Researcher: The site on this glyoxalase-like domain-containing protein from Halobacteria sets exposed aromatic rings among many arginines. How does a minibinder cover the greasy parts while accommodating all that charge?

The target sequence is: MDPKRQTVSHSPATRLFHLHYNTPDVDGLEAALADVGLPLHRRFGWDDGEFTSLGPDERRPTEWRLRLETLRRGAVDLTLAPGRRFRFDHLGVVTSEFDAVVDRVRRAESEGWSVRDSDGRRPFVITPWGFRVEVHRDDGEVATELVAWETARLLDVRLVVPEEAVEAIRTGLTRVLGPVSELTVASGDVDRPTVPSFTLGGDVLSTPTVVDVASLAATSD

The starting binder is: MELSEDDFERSEEYRRLREAFDVLQFLIDNYEDEDSDIDEEELERFRQYARRLEEEMREFERE

Predicted complex (target, then binder):
């Protein structure tokens, strides 16, 4: 048995850390998520003509207008934005194989994949199935802020898709990203891929916690 | 090697500029989302503000 070969296999190349949702009641969903262990980190929005950000303890001016906020703990980063309905928008991953991931997407363009690259720092991989993956270098700015993976991390993120798309999505995501142990692709009665639930794990939780974010969003109305 | 208080404050200021810039780029990229309430006027405000932040970041990088 070659112990060096086994040691190399311990390093995951790509890890899931991020989810984005739109919702008509950001404040309600924010409070519900804080109650299950994922607190507000920062809000972004307009203060009149200035695009500003506010920390979790900073008071919102009366006319301040939210455009996006982050909820964060350990290596979990969830974003909420105002929208007309609750909707999953994208996954986010950190990877040690960033250039290879982008190259594999570009080689799959005839199959409906594409890359939108804003300044080369944070490209979105657009899948043929109507959802996107935000891809970060594991030595980039976001990854260096994702400290203490043992403290809090995403586990079983459930991407629910139409039955006929399950195998294509599993195969396609694995081909482009490599294996992502935190991701489960499951079938459901849905028109488009969505993430209705995920599990929070880590040392700050006494036991892994299933977060039914779709139900939380529905009841926060 | 620990940063001095002034170096820490400057690095935090730059980090906040980058965070705001990244949020603006996301909002710009998603203005055509069917659930978005971003109109052409706000889209142009985002673009103008993102350019302003990009210039501020360049000034930090020169120093």
């Amino acid at each position: 048995m070659d112990p060096k070969r086994q040691t190399v296999s311990h390093s995951p190349a790509t890890r899931l850390f991020h989810l984005h949702y739109n919702t008509p009641d950001v404040d309600g969903l924010e409070a519900a998520l804080a109650d299950v262990g994922l607190p507000l980190h920062r809000r972004f929005g307009w203060d009149d003509g200035e695009f500003t950000s506010l920390g979790p303890d900073e008071r919102r001016p009366t006319e301040w207008r939210l455009r996006l906020e982050t909820l964060r703990r350990g290596a979990v980063d969830l974003t909420l934005a105002p929208g007309r309905r609750f909707r999953f928008d994208h996954l986010g991953v950190v990877t040690s194989e960033f250039d290879a991931v982008v190259d594999r997407v570009r080689r799959a363009e005839s199959e409906g994949w594409s890359v939108r690259d804003s300044d080369g720092r944070r490209p979105f991989v657009i899948t043929p199935w109507g959802f996107r993956v935000e891809v970060h270098r594991d030595d980039g700015e976001v990854a260096t802020e994702l400290v203490a993976w043992e403290t809090a991390r995403l586990l079983d993120v459930r991407l629910v898709v139409p039955e006929e798309a399950v195998e294509a999505i599993r195969t396609g995501l694995t081909r482009v990203l490599g294996p992502v142990s935190e991701l489960t692709v499951a079938s459901g009665d849905v028109d488009r891929p969505t993430v209705p639930s995920f599990t929070l794990g880590g040392d700050v939780l006494s036991t892994p916690t299933v977060v039914d974010v779709a139900s939380l969003a529905a009841t926060s109305d | 090697m620990e940063l001095s208080e002034d170096d820490f404050e400057r690095s935090e200021e730059y980090r906040r500029l980058r965070e705001a810039f990244d949020v603006l780029q996301f909002l710009i990229d998603n203005y055509e989302d069917e659930d978005s309430d971003i109109d052409e006027e706000e889209l142009e405000r985002f673009r103008q503000y993102a350019r302003r932040l990009e210039e501020e970041m360049r000034e930090f990088e020169r120093e």

Modeller: It uses two helices and the loop between them, with hydrophobic residues facing the rings and acidic ones facing the arginines. Every structure and binding outcome here comes from prediction, with none measured.

Researcher: With that design as the baseline, what consequence do the binder swaps Arg16Ser/Ser36Asp have?

Modeller: Predicted binding becomes weaker. Ser16 removes a like charge near target Arg42, and loop residue Asp36 turns a glancing contact with target Arg84 into a salt bridge. Both look favorable, but binder Asp33 trades target Arg87 for Arg116, and the contacts leave the decline unexplained.

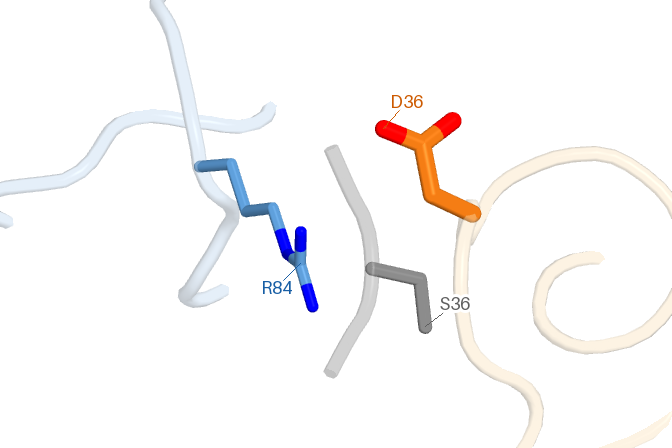
Ser36Asp near target Arg84, old binder overlaid on the new pose, with the old side chain gray, the new orange and target residues blue. Only one of the repeated predictions is pictured each time, with dashes for its possible hydrogen bonds; the text counts only contacts that most of the models share.

Researcher: Which direction does binding move with Glu34Ile/Asp37Glu?

Modeller: Downward, in the prediction. Loop residue 34 gives up salt bridges to target Arg85 and Arg192, and residue 37 loses its bridge to Arg67 despite staying acidic. The replacements only graze the target, so lost charge pairing is a likely cause.

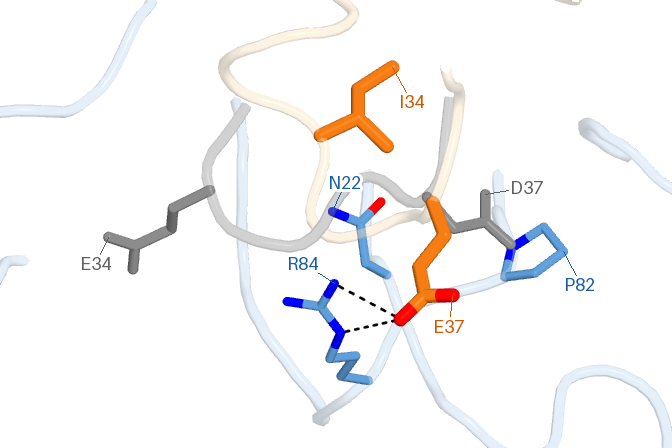
Glu34Ile/Asp37Glu with target Asn22, Pro82 and Arg84, old binder overlaid on the new pose.

Researcher: Is Asp35Met/Ile38Val a downgrade from the baseline?

Modeller: Yes, a predicted downgrade. Asp35 bridges target Arg85 and Arg87, whereas neutral methionine offers just a backbone hydrogen bond to target Asn22. Residue 38 brushes target Arg67 either way, so suspicion falls on losing the acid.

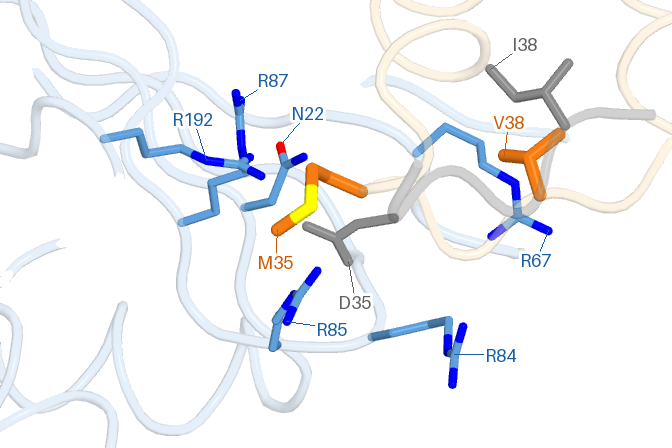
Asp35Met/Ile38Val near target Asn22, Arg67, Arg85 and Arg87.

Researcher: Your verdict on Arg16His/Asp35Tyr: help, hindrance or neither?

Modeller: A large computed hindrance. His16 eases the repulsion from target Arg42, but Tyr35 rests against target Asn22 and forfeits both salt bridges. A ring seems a poor substitute for that carboxylate.

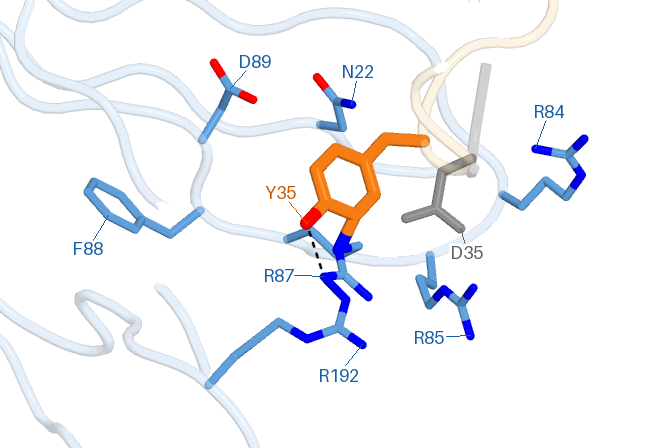
Asp35Tyr near target Asn22, Arg85 and Arg87.

Researcher: What happens if we go with Leu24Phe/Ser36Asn?

Modeller: Modelled binding gets much weaker. Residue 24, in the first helix, still meets target Phe51, and Asn36 adds a backbone hydrogen bond to target Arg84. Binder Glu19 leaves target Phe44, so the larger ring may displace the helix, though the cause is uncertain.

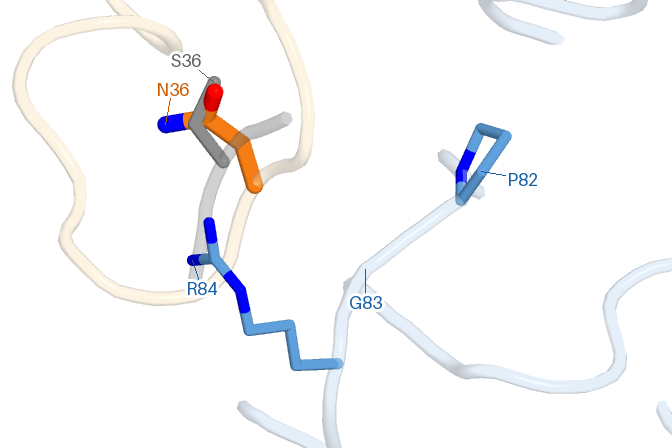
Ser36Asn beside target Pro82, Gly83 and Arg84.

Researcher: What does Val23Lys/Phe46Tyr do to binding?

Modeller: It is predicted to weaken it. Lys23 keeps valine's contacts with target Phe44, Phe51 and Leu68, but brings positive charge near Arg72 and Arg122. In the second helix, Tyr46 hydrogen-bonds to target Trp46 while losing Phe51 and Arg67. Either swap could be costly.

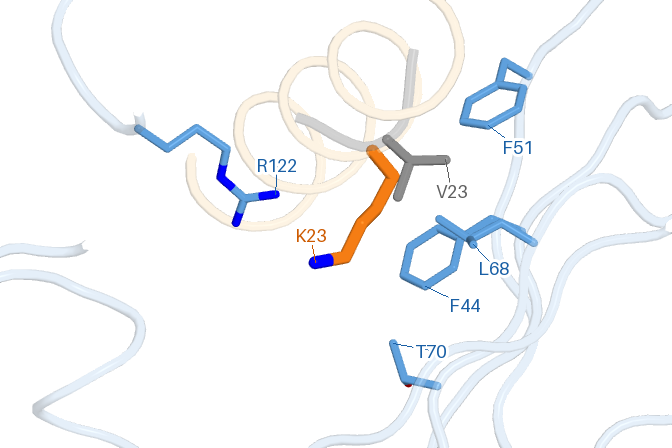
Val23Lys among target Phe44, Phe51, Leu68 and Arg122.

Researcher: Which way does the Leu27His/Tyr49Met round go?

Modeller: Predicted binding stays about flat, and the baseline stands. His27 loses target Phe51 but hydrogen-bonds to the backbone of Arg67. Met49 loses tyrosine's hydrogen bond to target Glu50 but still lies against Trp46 and Phe51. The changes may offset each other.

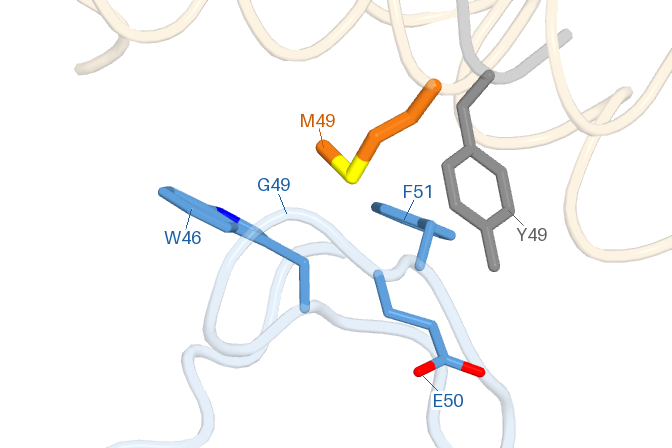
Tyr49Met against target Trp46, Gly49, Glu50 and Phe51.

Researcher: Should Glu19Leu/Glu42Arg count as a downgrade?

Modeller: Yes, a large one by prediction. Leu19 keeps target Phe44 and sheds a repulsion from Glu145. However, binder Glu42 hydrogen-bonds to target Trp46 and bridges Arg65 and Arg67. Arginine loses all that and faces a like charge, probably the main harm.

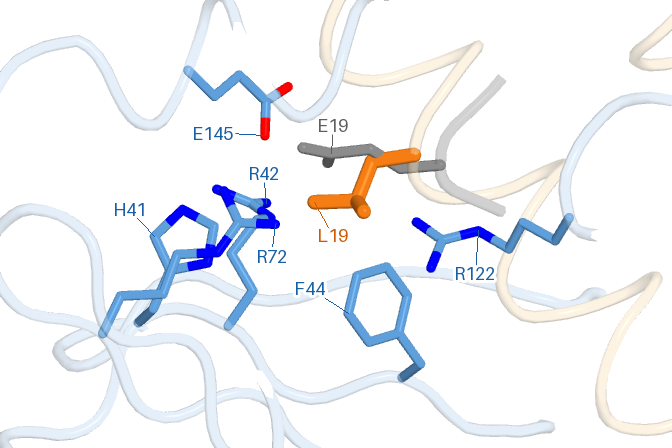
Glu19Leu near target Arg42, Phe44 and Glu145.

Researcher: Does Leu27Met/Glu34Gly help or hinder?

Modeller: It is expected to hinder. Met27 keeps target Arg67 but slips off Phe51. Gly34 cannot bridge target Arg85 and Arg192, and may also loosen the loop.

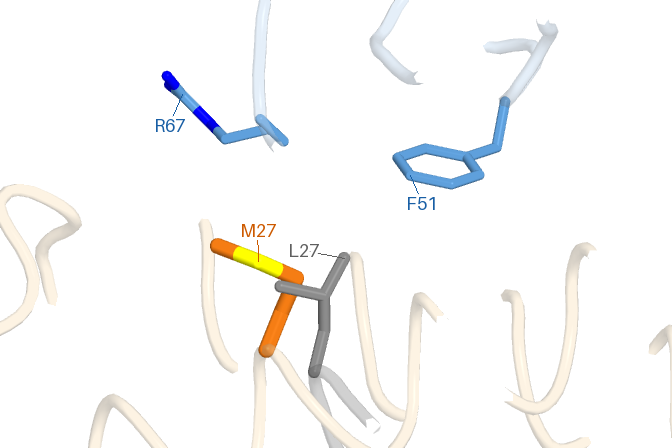
Leu27Met beside target Phe51 and Arg67.

Researcher: What happens with Val23Phe/Phe46Ile?

Modeller: Computed binding drops sharply. Phe23 reaches target Thr70 but loses Phe51, while Ile46 retains only target Trp46. Binder Leu27 leaves Phe51 too, suggesting that the hydrophobic cluster fits less well.

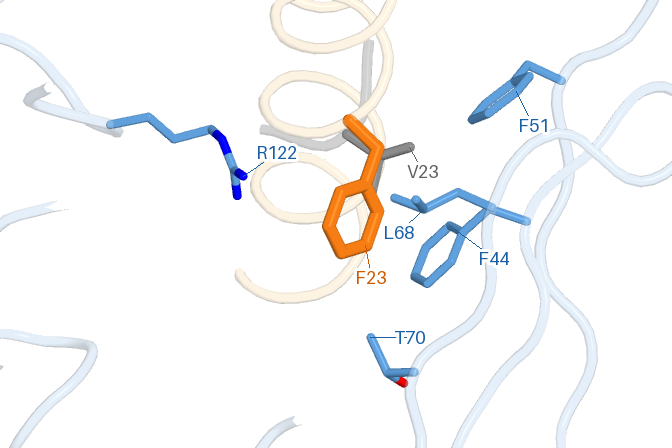
Val23Phe among target Phe44, Phe51, Leu68 and Thr70.

Researcher: And the consequence of Asp35Trp/Glu42Trp?

Modeller: Predicted binding becomes far weaker. Two acids that pair with target arginines give way to bulky rings, a plausible cause. The variant cannot be placed reliably, so its new contacts are unknown.

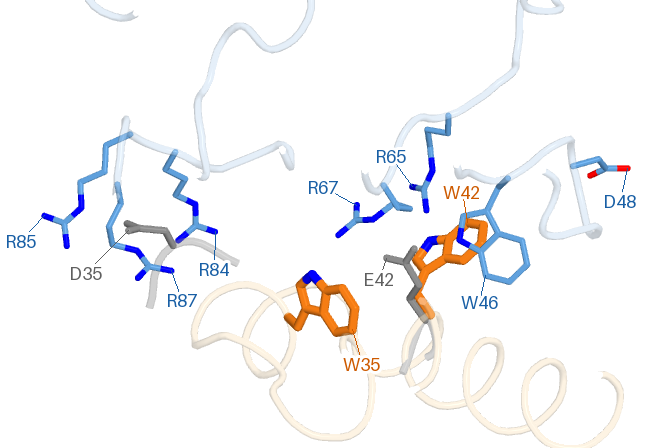
Asp35Trp/Glu42Trp laid onto the earlier design's pose, near target Trp46, Arg65, Arg67, Arg85 and Arg87.

Researcher: Where does binding move with Glu19Asp/Ser36Leu?

Modeller: Upward, as modelled, making this the new baseline. The shorter Asp19 still touches target Phe44 and sits near Glu145, which binder Arg18 now bridges. Leu36 gains a backbone hydrogen bond to target Arg67, although binder Asp37 loses its bridge there. The helix or loop may seat better, but neither swap is isolated.

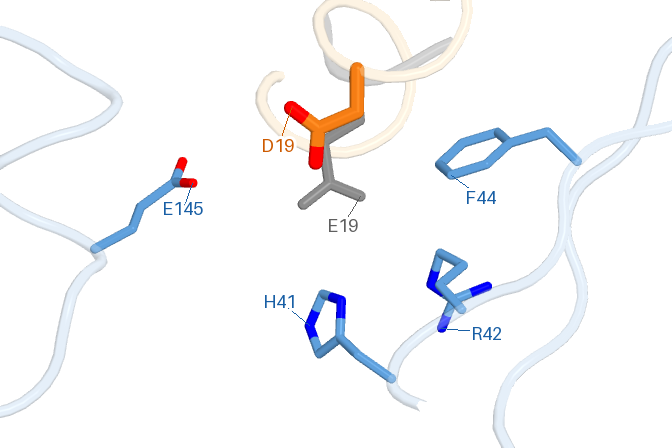
Glu19Asp near target His41, Arg42, Phe44 and Glu145.

Researcher: Is Val23Trp/Ile38Trp a step down from that baseline?

Modeller: Yes, a steep predicted one. Trp23 loses target Phe51 and spreads toward Thr70, Thr79 and Arg122, while binder Arg18 loses its bridge to Glu145. Residue 38 still only skims target Arg67. Bulk at 23 may push the helix out of place.

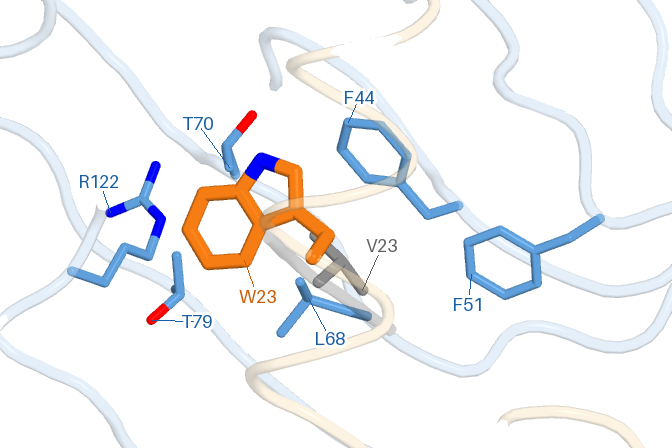
Val23Trp with target Phe44, Phe51, Leu68, Thr70, Thr79 and Arg122.

Researcher: Your verdict on Phe21Tyr/Leu36Met?

Modeller: Neither help nor hindrance in the prediction, so the baseline stays. Residue 21, on the first helix, remains marginal near target Arg121. Met36 preserves the backbone hydrogen bond to target Arg67, which needs no particular side chain.

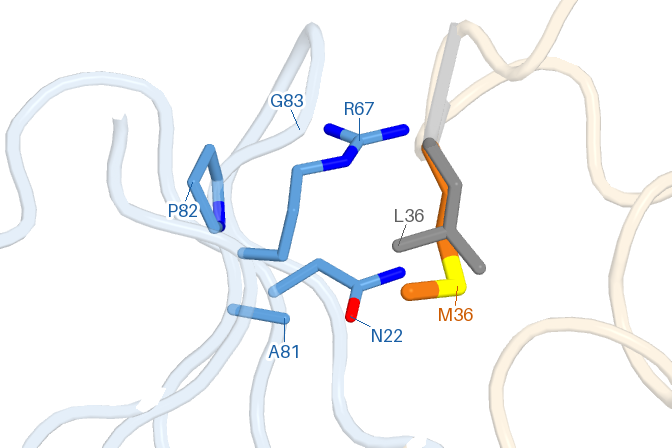
Leu36Met near target Asn22, Arg67 and Pro82.

Researcher: What if we go with Asn30Ser/Ile38Phe?

Modeller: Predicted binding improves, and both swaps join the baseline. The smaller Ser30 keeps the hydrogen bond to target Arg132, while Phe38 has no lasting target contact. Binder Leu36 now nestles against target Asn22, and binder Tyr49 hydrogen-bonds to the backbone of Phe51. The benefit may be indirect, through a resettled loop.

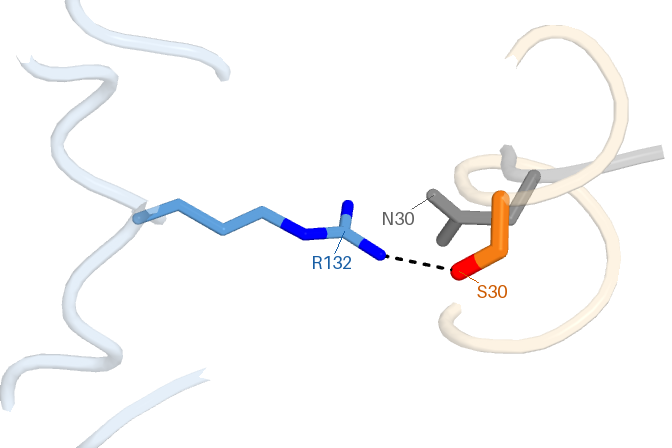
Asn30Ser beside target Arg132.

Researcher: What consequence does Ala20Ile/Val23Ala have?

Modeller: Modelled binding becomes weaker. Ile20 turns a light touch into packing against target Phe44, Phe51, Thr52 and Ser53, but Ala23 loses Phe51 and Leu68. Extra bulk one helical turn away apparently cannot replace valine's fit.

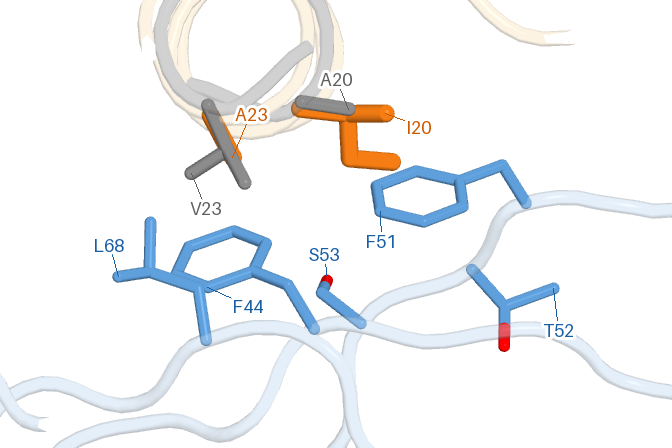
Ala20Ile/Val23Ala against target Phe44, Phe51, Thr52, Ser53 and Leu68.

Researcher: Which direction does Asp35Val/Leu36Ala take it?

Modeller: Downward, by prediction. Val35 loses the bridges to target Arg85 and Arg87 and hydrogen bonds to Asn22 and Arg84. Ala36 no longer reaches Asn22. New bridges from binder Glu32 and Asp33 to target Arg116 seemingly fail to compensate.

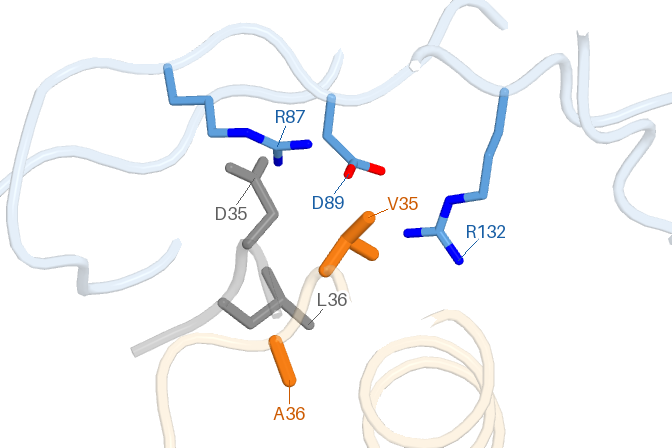
Asp35Val/Leu36Ala with target Arg87, Asp89 and Arg132, old binder overlaid on the new pose.

Researcher: Which design comes out best overall?

Modeller: The one carrying Glu19Asp/Asn30Ser/Ser36Leu/Ile38Phe. It is predicted to bind better than the start, with a confidently modelled interface.

Its sequence is: MELSEDDFERSEEYRRLRDAFDVLQFLIDSYEDEDLDFDEEELERFRQYARRLEEEMREFERE

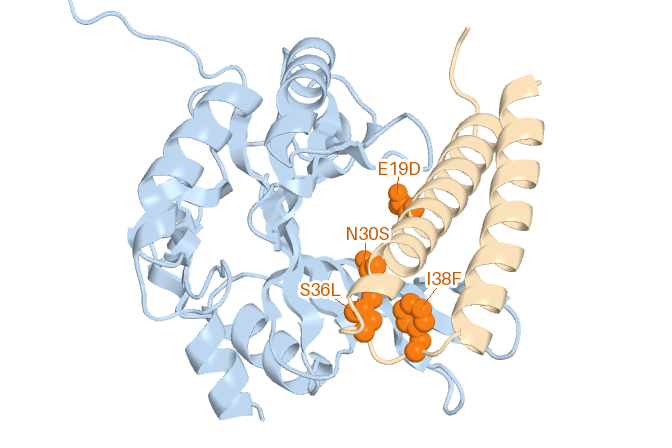
The final complex, target pale blue and binder pale orange, with side chains that differ from the start as orange spheres.

Researcher: So what does this target want from a binder?

Modeller: The swaps come in pairs, so lessons about single positions are inferences. The predictions favor a compact hydrophobe, valine, at binder position 23, against target Phe44, Phe51 and Leu68. Around it, binder Leu24 covers Phe51, Phe26 meets target His20, His90 and Phe124, and Phe46 and Tyr49 lie against target Trp46.

They also favor acids facing the arginines, especially binder Asp35 at Arg85 and Arg87, and Glu42 at Arg67. Binder Asp22 pairs with target Arg121 and Arg122, while binder Arg15 and Arg18 meet the acidic patch of Glu141 and Glu145. Small polar Ser30 suits target Arg132, and leucine or methionine serves at 36.

They disfavor large rings, lysine or alanine at 23, losing the acids at 34, 35 or 42, and adding positive charge beside the target's arginines.